A proline juts from a loop of the target, methylmalonyl-CoA epimerase from the TACK group, beside a sheet bearing acidic and aromatic side chains. The starting nanobody gathered around that proline and reached across the sheet. All structures here were computed, and every effect on binding was a judgment from a predicted interface, never a measurement.

Target: MDLSHINQVYYIISQIFIALHLFYIMMSDYRIIGLEEVVIAVKDVSKAGKFFSEVLGINFNYSWILEHEGIKILSSKLDDTQFQLMEPISEESTVYKFIMKRGEGIHHIAFRVEGLENLINRLRDLGIRIIPDKPVKIRNPHGEGWLKYIFIHPKDAYGTLIEFIEYSDE

Starting binder: QVQLVESGGGLVQAGGSLRLSCAASGFIFGRNTMAWYRQAPGKEREWVAAIDFFDGSTKYADSVKGRFTISRDNAKNTVYLQMNSLKPEDTAVYYCYVAPYGEYWGQGTQVTVSA

Predicted starting complex, target first:
């Protein structure tokens, strides 16, 4: 048995494997490019904010009260991610209803993506429930262009409300 | 449900100032952003400035940076656009816009800047 033939076969197989991986990577038509938000529903942003700041060292440098919406917000930007605490100050708030039903905890997380329509197609092919059934497309409130988003139903995402957001010029 | 009412528009000479207000009523999900758009006659609406309801961060179109300031009054559920050093090119109907969780537009307020 010629060892040079065996080495040639191994080399050819490895080159085919490399080419298939490169082809697969080139055919990838969506990706997660960042963690946009982590939002926690809490009963008291002052108490929770103190815990996250004094124990975990998260510096909250922004707060906002939407009085007629019945919520109070405490926010920190960790690198490119918005880490946010949200307190209901009215029983009519959806955040109040969330806490009464589920307790304090992660309300949702959001990922920034490229290729959202292709991701949606894959999610549909896998039978993963998306909300709404078609992406919402609206003008980008943060600048020029457009914004699209959808959510994954928590039953298909380990109990977590997960959002995907894509920004575009078109 | 959600209603946005703009006010503070008017006629002003070039170099002058105006302060626009957008009063919001109804439930607005706290992850929304409020933006100001404007539309001059014969043109498409263009984005001007934004303030995020959730983290209070602000952004401005290049054409208004340094002249316009967006701000919020927490007590009044109202967002303001302070417009200084106004130019005739700023003449437009100014619209309040809240998105992306629910898309809401105000009725608009006219700003006219005379030469």
């Amino acid at each position: 048995m010629d060892l040079s033939h065996i080495n040639q076969v191994y080399y050819i197989i490895s080159q085919i494997f490399i080419a298939l991986h490169l082809f697969y990577i080139m055919m990838s038509d969506y990706r997660i490019i960042g963690l946009e938000e982590v939002v926690i529903a809490v009963k008291d942003v002052s108490k929770a904010g103190k815990f996250f700041s004094e124990v975990l060292g998260i510096n909250f440098n922004y707060s906002w009260i939407l009085e007629h919406e019945g919520i109070k917000i405490l926010s920190s930007k960790l690198d490119d991610t918005q880490f946010q605490l949200m307190e209901p100050i009215s029983e009519e708030s959806t955040v109040y209803k969330f806490i009464m039903k589920r307790g304090e905890g992660i309300h949702h997380i959001a990922f920034r993506v490229e290729g959202l329509e292709n991701l949606i197609n894959r999610l549909r092919d896998l039978g993963i429930r998306i909300i709404p059934d078609k992406p919402v497309k609206i003008r980008n409130p943060h600048g020029e262009g457009w914004l699209k988003y959808i959510f994954i139903h928590p039953k298909d995402a380990y109990g977590t409300l997960i959002e995907f957001i894509e920004y575009s010029d078109e | 449900q959600v209603q946005l009412v703009e006010s503070g528009g008017g006629l002003v000479q070039a170099g002058g100032s105006l302060r626009l207000s957008c009063a919001a009523s109804g439930f607005i999900f706290g992850r929304n952003t409020m933006a100001w758009y404007r539309q001059a006659p014969g043109k498409e609406r263009e984005w001007v400035a934004a303030i995020d309801f959730f983290d209070g961060s602000t952004k401005y179109a290049d054409s208004v940076k340094g002249r316009f300031t967006i701000s919020r009054d927490n007590a009044k559920n109202t967002v303001y656009l302070q417009m200084n050093s106004l130019k005739p090119e700023d003449t437009a109907v100014y619209y309040c816009y809240v998105a992306p969780y629910g898309e809401y537009w105000g009725q608009g307020t006219q700003v006219t800047v005379s030469a």

Numbering is sequential along each chain, not by an antibody scheme. Every swap was made in the binder, on the best design so far, called the reference.

## Design 1

Tyrosine went in place of Asp55, which hydrogen-bonded to target Gln82, and glutamate in place of Tyr97, which lay against target Arg139 and Pro141. Modeling suggested that the binder lost much of its affinity. No reliable pose emerged. Glutamate may have been a poor substitute for a ring covering proline.

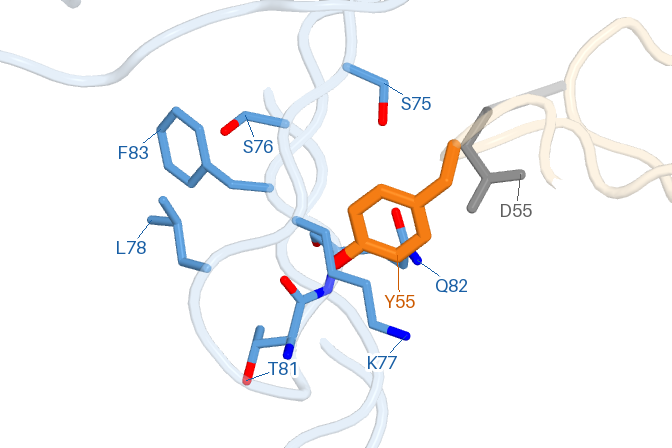
Tyrosine in place of Asp55, overlaid on the reference pose near target Lys77 and Gln82, with the old side chain gray, the new orange and target residues blue. Each close-up shows one of several predicted models, with close polar atoms joined by dashes; the discussion ignores those that don't recur across predictions.

## Design 2

The change was isoleucine in place of Met34, which had no steady contact, tryptophan in place of Phe53, which grazed target Trp64, and phenylalanine in place of Tyr101, which hydrogen-bonded to target Glu163. The predicted hold was looser. The pose was uncertain, and no single swap could be blamed.

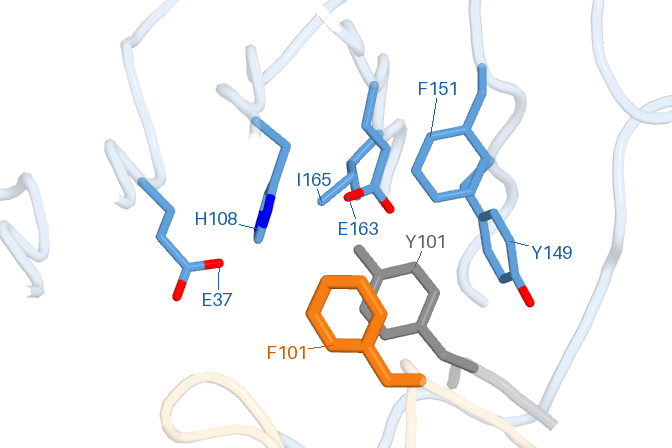
Phenylalanine in place of Tyr101, near target Tyr149 and Glu163.

## Design 3

Asparagine went in place of Arg31, salt-bridged to target Glu37 and Glu163, and leucine in place of Gly56, whose backbone bonded to target Tyr62. Owing to these swaps, the modeled complex weakened and had no settled pose. Removing a positive charge from between carboxylates was a plausible cause.

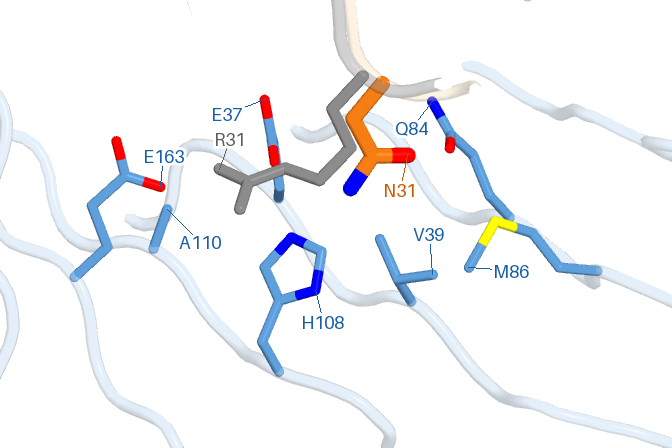
Asparagine in place of Arg31, near target Glu37, His108 and Glu163.

## Design 4

Histidine went in place of Asp55, which touched target Tyr62 and Gln82, and leucine in place of Gly102, at the edge of target Tyr149. In this model, the swaps appeared to leave the binder worse at binding. Both added bulk, but without a dependable pose crowding remained a guess.

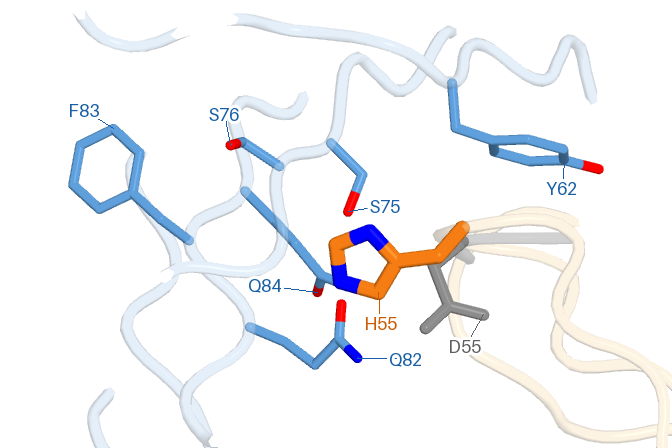
Histidine in place of Asp55, overlaid near target Tyr62 and Gln82.

## Design 5

Serine went in place of both Asp55 and Gly56, neighbors of target Tyr62, and aspartate in place of Glu103, which rested on target Ile138. The swaps seemed to diminish predicted affinity sharply. No clear pose remained to explain why.

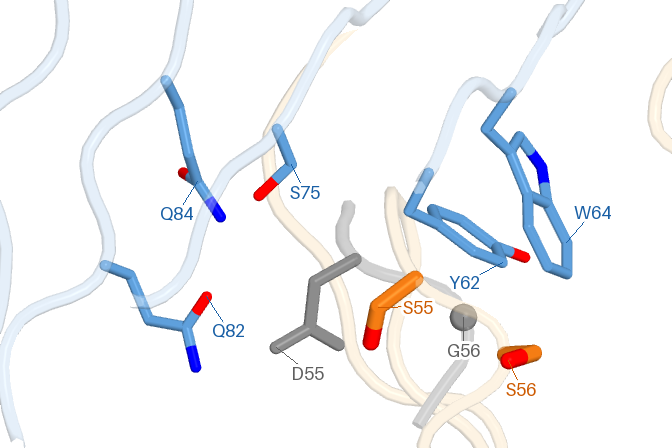
Serines in place of Asp55 and Gly56, overlaid near target Tyr62 and Gln82.

## Design 6

Leucine went in place of Phe53, glycine in place of Pro100, and phenylalanine in place of Tyr101. The old residues had respectively grazed target Trp64, nestled among target Ile138, Leu147 and Tyr149, and bonded to target Glu163. Modeling suggested a large gain in affinity, and this became the reference.

The pose shifted. Leu53 met target Tyr62, Phe101 met target Phe151, and Gly100 made little contact. Binder Phe29 settled against target Met86 and His108, while binder Arg31 lost its hydrogen bond to that histidine. Glycine may have freed CDR3 to seat the rings better. Phe101 had also appeared in design 2, so its value probably depended on its companions.

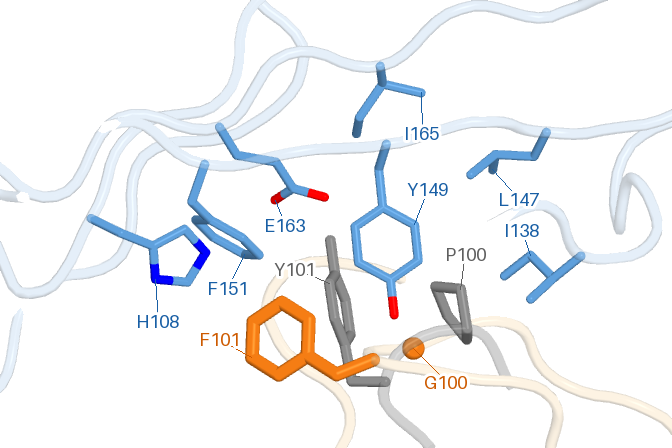
Phenylalanine in place of Tyr101 and glycine in place of Pro100, near target Tyr149 and Phe151.

## Design 7

The change was valine in place of Thr33, which hydrogen-bonded to target His142, and alanine in place of Asp55, now paired with target Lys77. The predicted hold was far looser, with no trustworthy pose. Valine has threonine's shape without its hydroxyl, so that lost bond may have mattered.

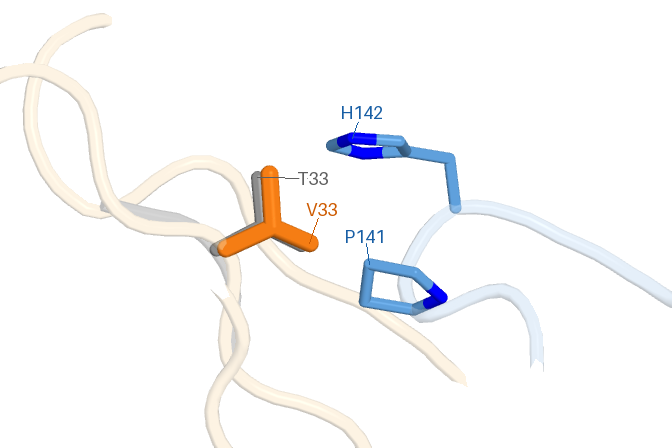
Valine in place of Thr33, overlaid near target Pro141 and His142.

## Design 8

Histidine went in place of Gly30, asparagine in place of Asp52, and alanine in place of Gly102. The glycine backbones had bonded to target Gln84 and Tyr149 respectively, and the aspartate had paired with target Lys77. Owing to these swaps, the modeled complex weakened greatly and its pose became uncertain. The lost salt bridge or a constrained backbone could have been responsible.

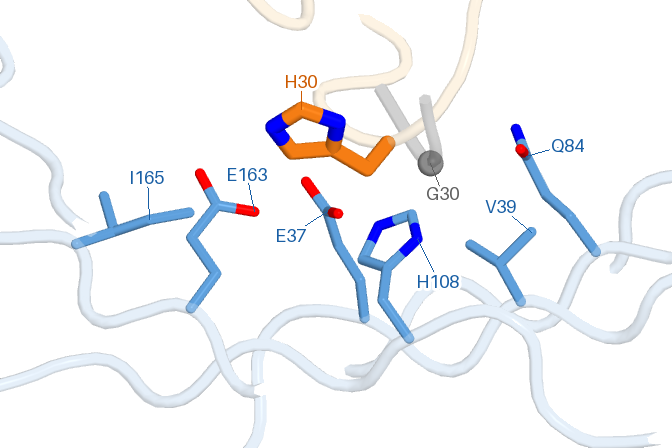
Histidine in place of Gly30, overlaid near target Gln84 and His108.

## Design 9

Arginine went in place of Gly26, which skimmed target Leu66 and Glu69, and tryptophan in place of Leu53, which lay on target Tyr62. In this model, the binder appeared much worse at binding and found no firm pose. As in design 2, tryptophan may have been too large for position 53.

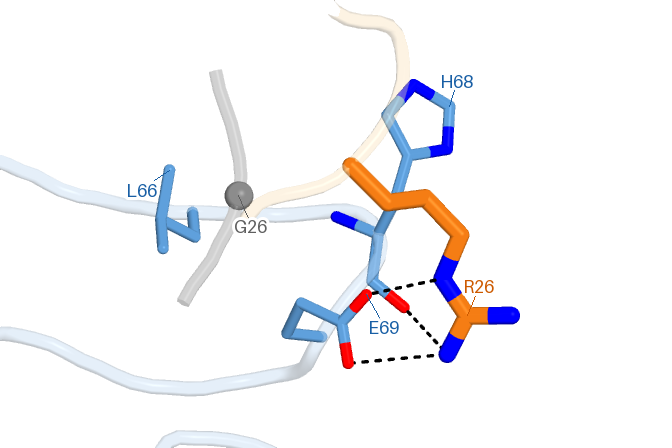
Arginine in place of Gly26, near target Leu66 and Glu69.

## Design 10

Phenylalanine went in place of Gly30, whose backbone bonded to target Gln84, and serine in place of Thr33, which touched target Pro141 and His142. The swaps seemed to enhance predicted affinity, and both were carried forward.

Phe30 packed against target Trp64 and Ile73, plausibly covering hydrophobic surface that glycine could not reach. Ser33 kept the hydrogen bond to target His142. Elsewhere, binder Phe101 gained a backbone bond to target Tyr149, while binder Ala35 left target Pro141.

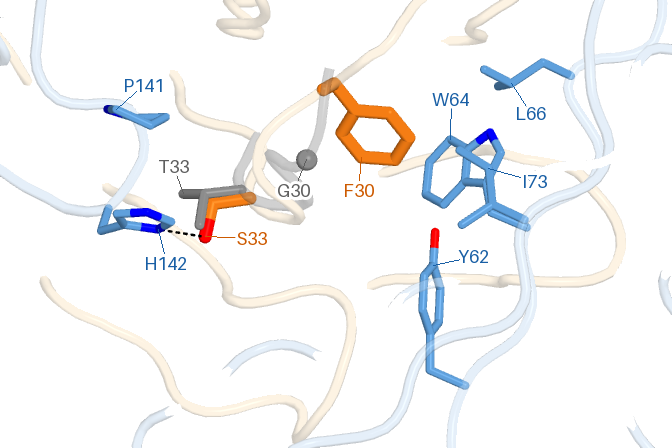
Phenylalanine in place of Gly30 and serine in place of Thr33, with the old binder overlaid, near target Trp64, Ile73 and His142.

## Design 11

Glycine went in place of Asn32, which hydrogen-bonded to target Ser75 and Gln82, and threonine in place of Asp55, by now only brushing target Lys77. Modeling suggested that the binder gained affinity, making this the reference.

Neither new residue made much contact. However, binder Ile28 reached target Ile89, Phe29 met target Glu37, and the Phe30 backbone bonded to target Gln82. Glycine may have let CDR1 settle more closely, though the swaps were not tested separately. Asp55 was evidently dispensable in this setting.

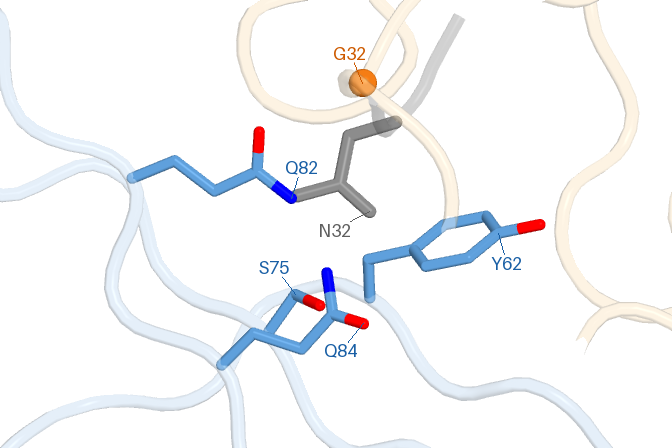
Glycine in place of Asn32, near target Ser75 and Gln82.

## Design 12

The change was asparagine in place of both Phe30 and Ser33, and glutamine in place of Ala50. The ring had come to lie on target Tyr62, and the small residues against target His142. The predicted hold was much looser, with no credible pose. The swaps probably sacrificed aromatic packing and crowded the histidine.

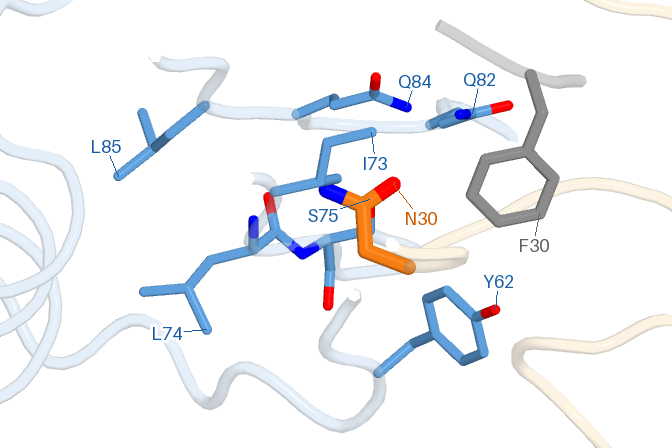
Asparagine in place of Phe30, overlaid near target Tyr62 and Gln84.

## Design 13

Leucine went in place of both Phe30, on target Tyr62, and Phe101, on target His108 and Phe151. Aspartate went in place of Tyr97, on target Arg139 and Pro141. Owing to these swaps, the modeled complex weakened severely. No pose was dependable, but the loss of flat aromatic faces was a likely reason.

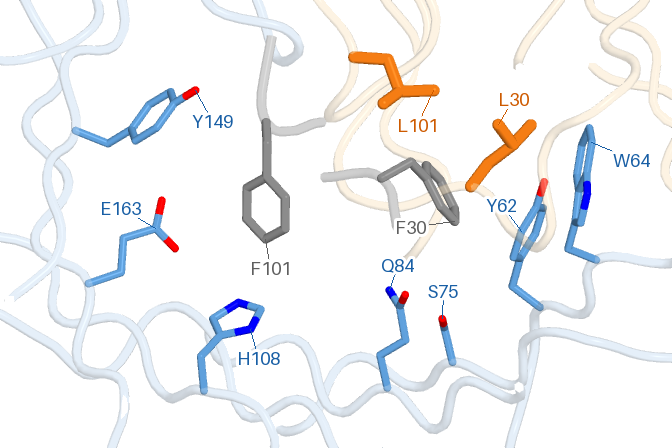
Leucines in place of Phe30 and Phe101, overlaid near target Tyr62, His108 and Tyr149.

## Design 14

Alanine went in place of Ser33, hydrogen-bonded to target His142, and tyrosine in place of Phe101, against target His108 and Phe151. In this model, the binder appeared worse at binding. Ala33 kept its packing but lost the hydrogen bond, while Tyr101 gained one to target His108. The new bond apparently did not repay the lost one, or the cost of burying a hydroxyl.

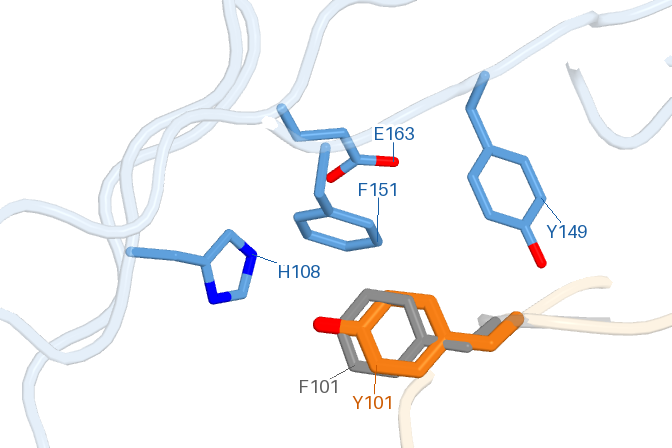
Tyrosine in place of Phe101, near target His108 and Phe151.

## Design 15

Alanine went in place of Gly26, which skirted target Trp64 and Ile89, and tryptophan in place of Phe29, which touched target Glu37, Val39 and His108. The swaps seemed to leave predicted affinity about intact, and the reference stood. Trp29 added contact with target Met86, but binder Ile28 left target Ile89 and Phe30 lost its bond to target Gln82. The gain and losses may have canceled.

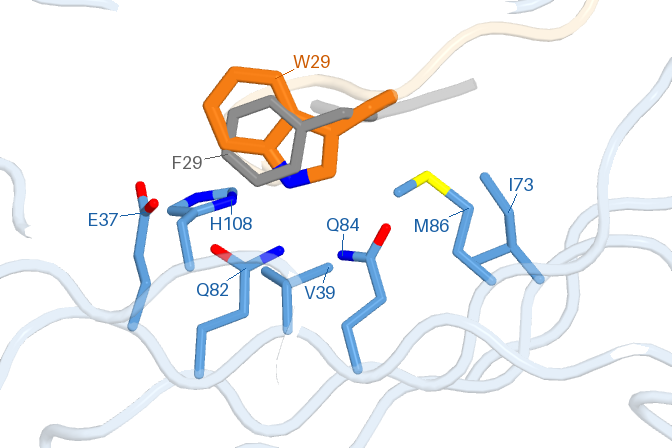
Tryptophan in place of Phe29, near target Val39, Met86 and His108.

## Design 16

Valine went in place of Ile28, on target Ile89, alanine in place of Gly32, just touching target Gln82, and arginine in place of Ala50, against target His142. Modeling suggested a large loss of affinity, with no stable pose. Arginine may not have fitted beside the histidine.

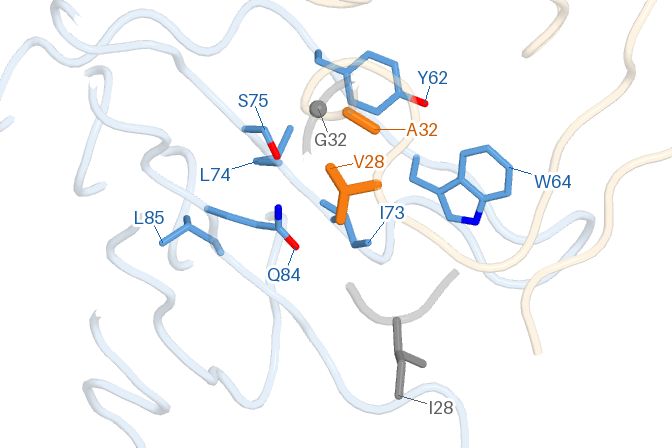
Valine in place of Ile28 and alanine in place of Gly32, overlaid near target Tyr62, Ser75 and Gln84.

## Design 17

The change was arginine in place of both Gly26, on the rim of the site, and Tyr97, which packed against target Arg139 and bonded to its backbone. The predicted hold was far looser and the pose unresolved. Charge repulsion was possible, but designs with acids at position 97 had also fared badly, pointing more to the missing tyrosine.

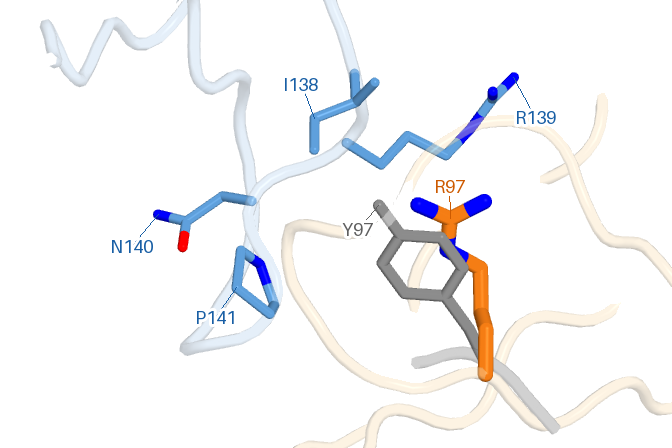
Arginine in place of Tyr97, overlaid near target Arg139 and Pro141.

## Design 18

Methionine went in place of Ile28, threonine in place of Ala50, and glutamine in place of Ala99. The old residues had touched target Ile89, His142 and Pro141 respectively. Owing to these swaps, the modeled complex weakened greatly and lacked a convincing pose. The target's loop probably left little room beyond alanine's methyl groups.

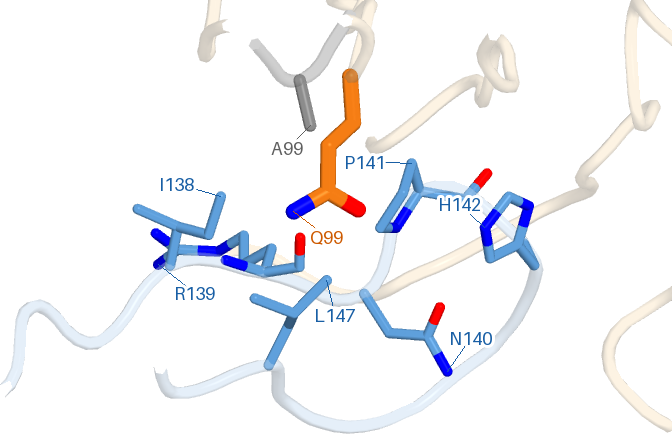
Glutamine in place of Ala99, overlaid near target Pro141 and Leu147.

## What the predictions favored

The best overall was design 11, which combined the swaps of designs 6, 10 and 11. It had a confidently modeled interface and was predicted to bind far better than the start.

Final binder: QVQLVESGGGLVQAGGSLRLSCAASGFIFFRGSMAWYRQAPGKEREWVAAIDLFTGSTKYADSVKGRFTISRDNAKNTVYLQMNSLKPEDTAVYYCYVAGFGEYWGQGTQVTVSA

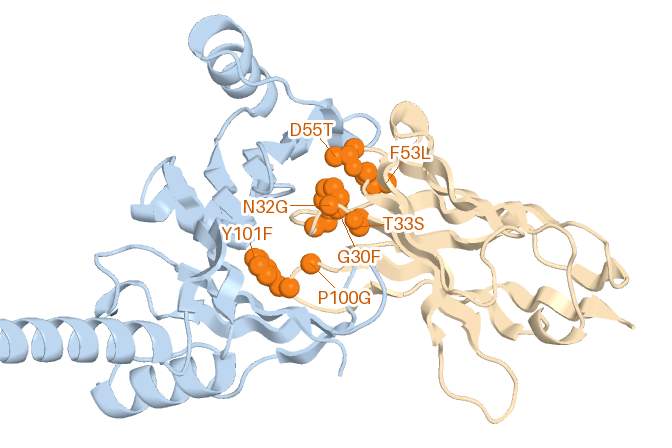
The final complex, with the target pale blue, the binder pale orange and the changed side chains as orange spheres.

On the target's sheet, the predictions favored aromatic rings and well-placed charges. Binder Phe29 covered target Val39 and His108, Phe30 and Phe54 lay on target Tyr62 beside Leu53, and Phe101 met target Phe151. Binder Arg31 paired with target Glu37 and Glu163, and Asp52 with target Lys77.

Around target Pro141 and His142, they favored small side chains: a hydroxyl at binder position 33 and alanines at 50 and 99. Binder Tyr97 and Glu103 held the neighboring target Arg139. Glycines at binder positions 32 and 100 accompanied gains despite making little contact themselves.

The swaps to avoid were those that enlarged binder positions 50 or 99, put tryptophan at 53 or arginine at 26, charged position 97, or removed the hydroxyl at 33, the ring at 30 or the charges at 31 and 52. Since every swap came with others, these remained inferences from combinations.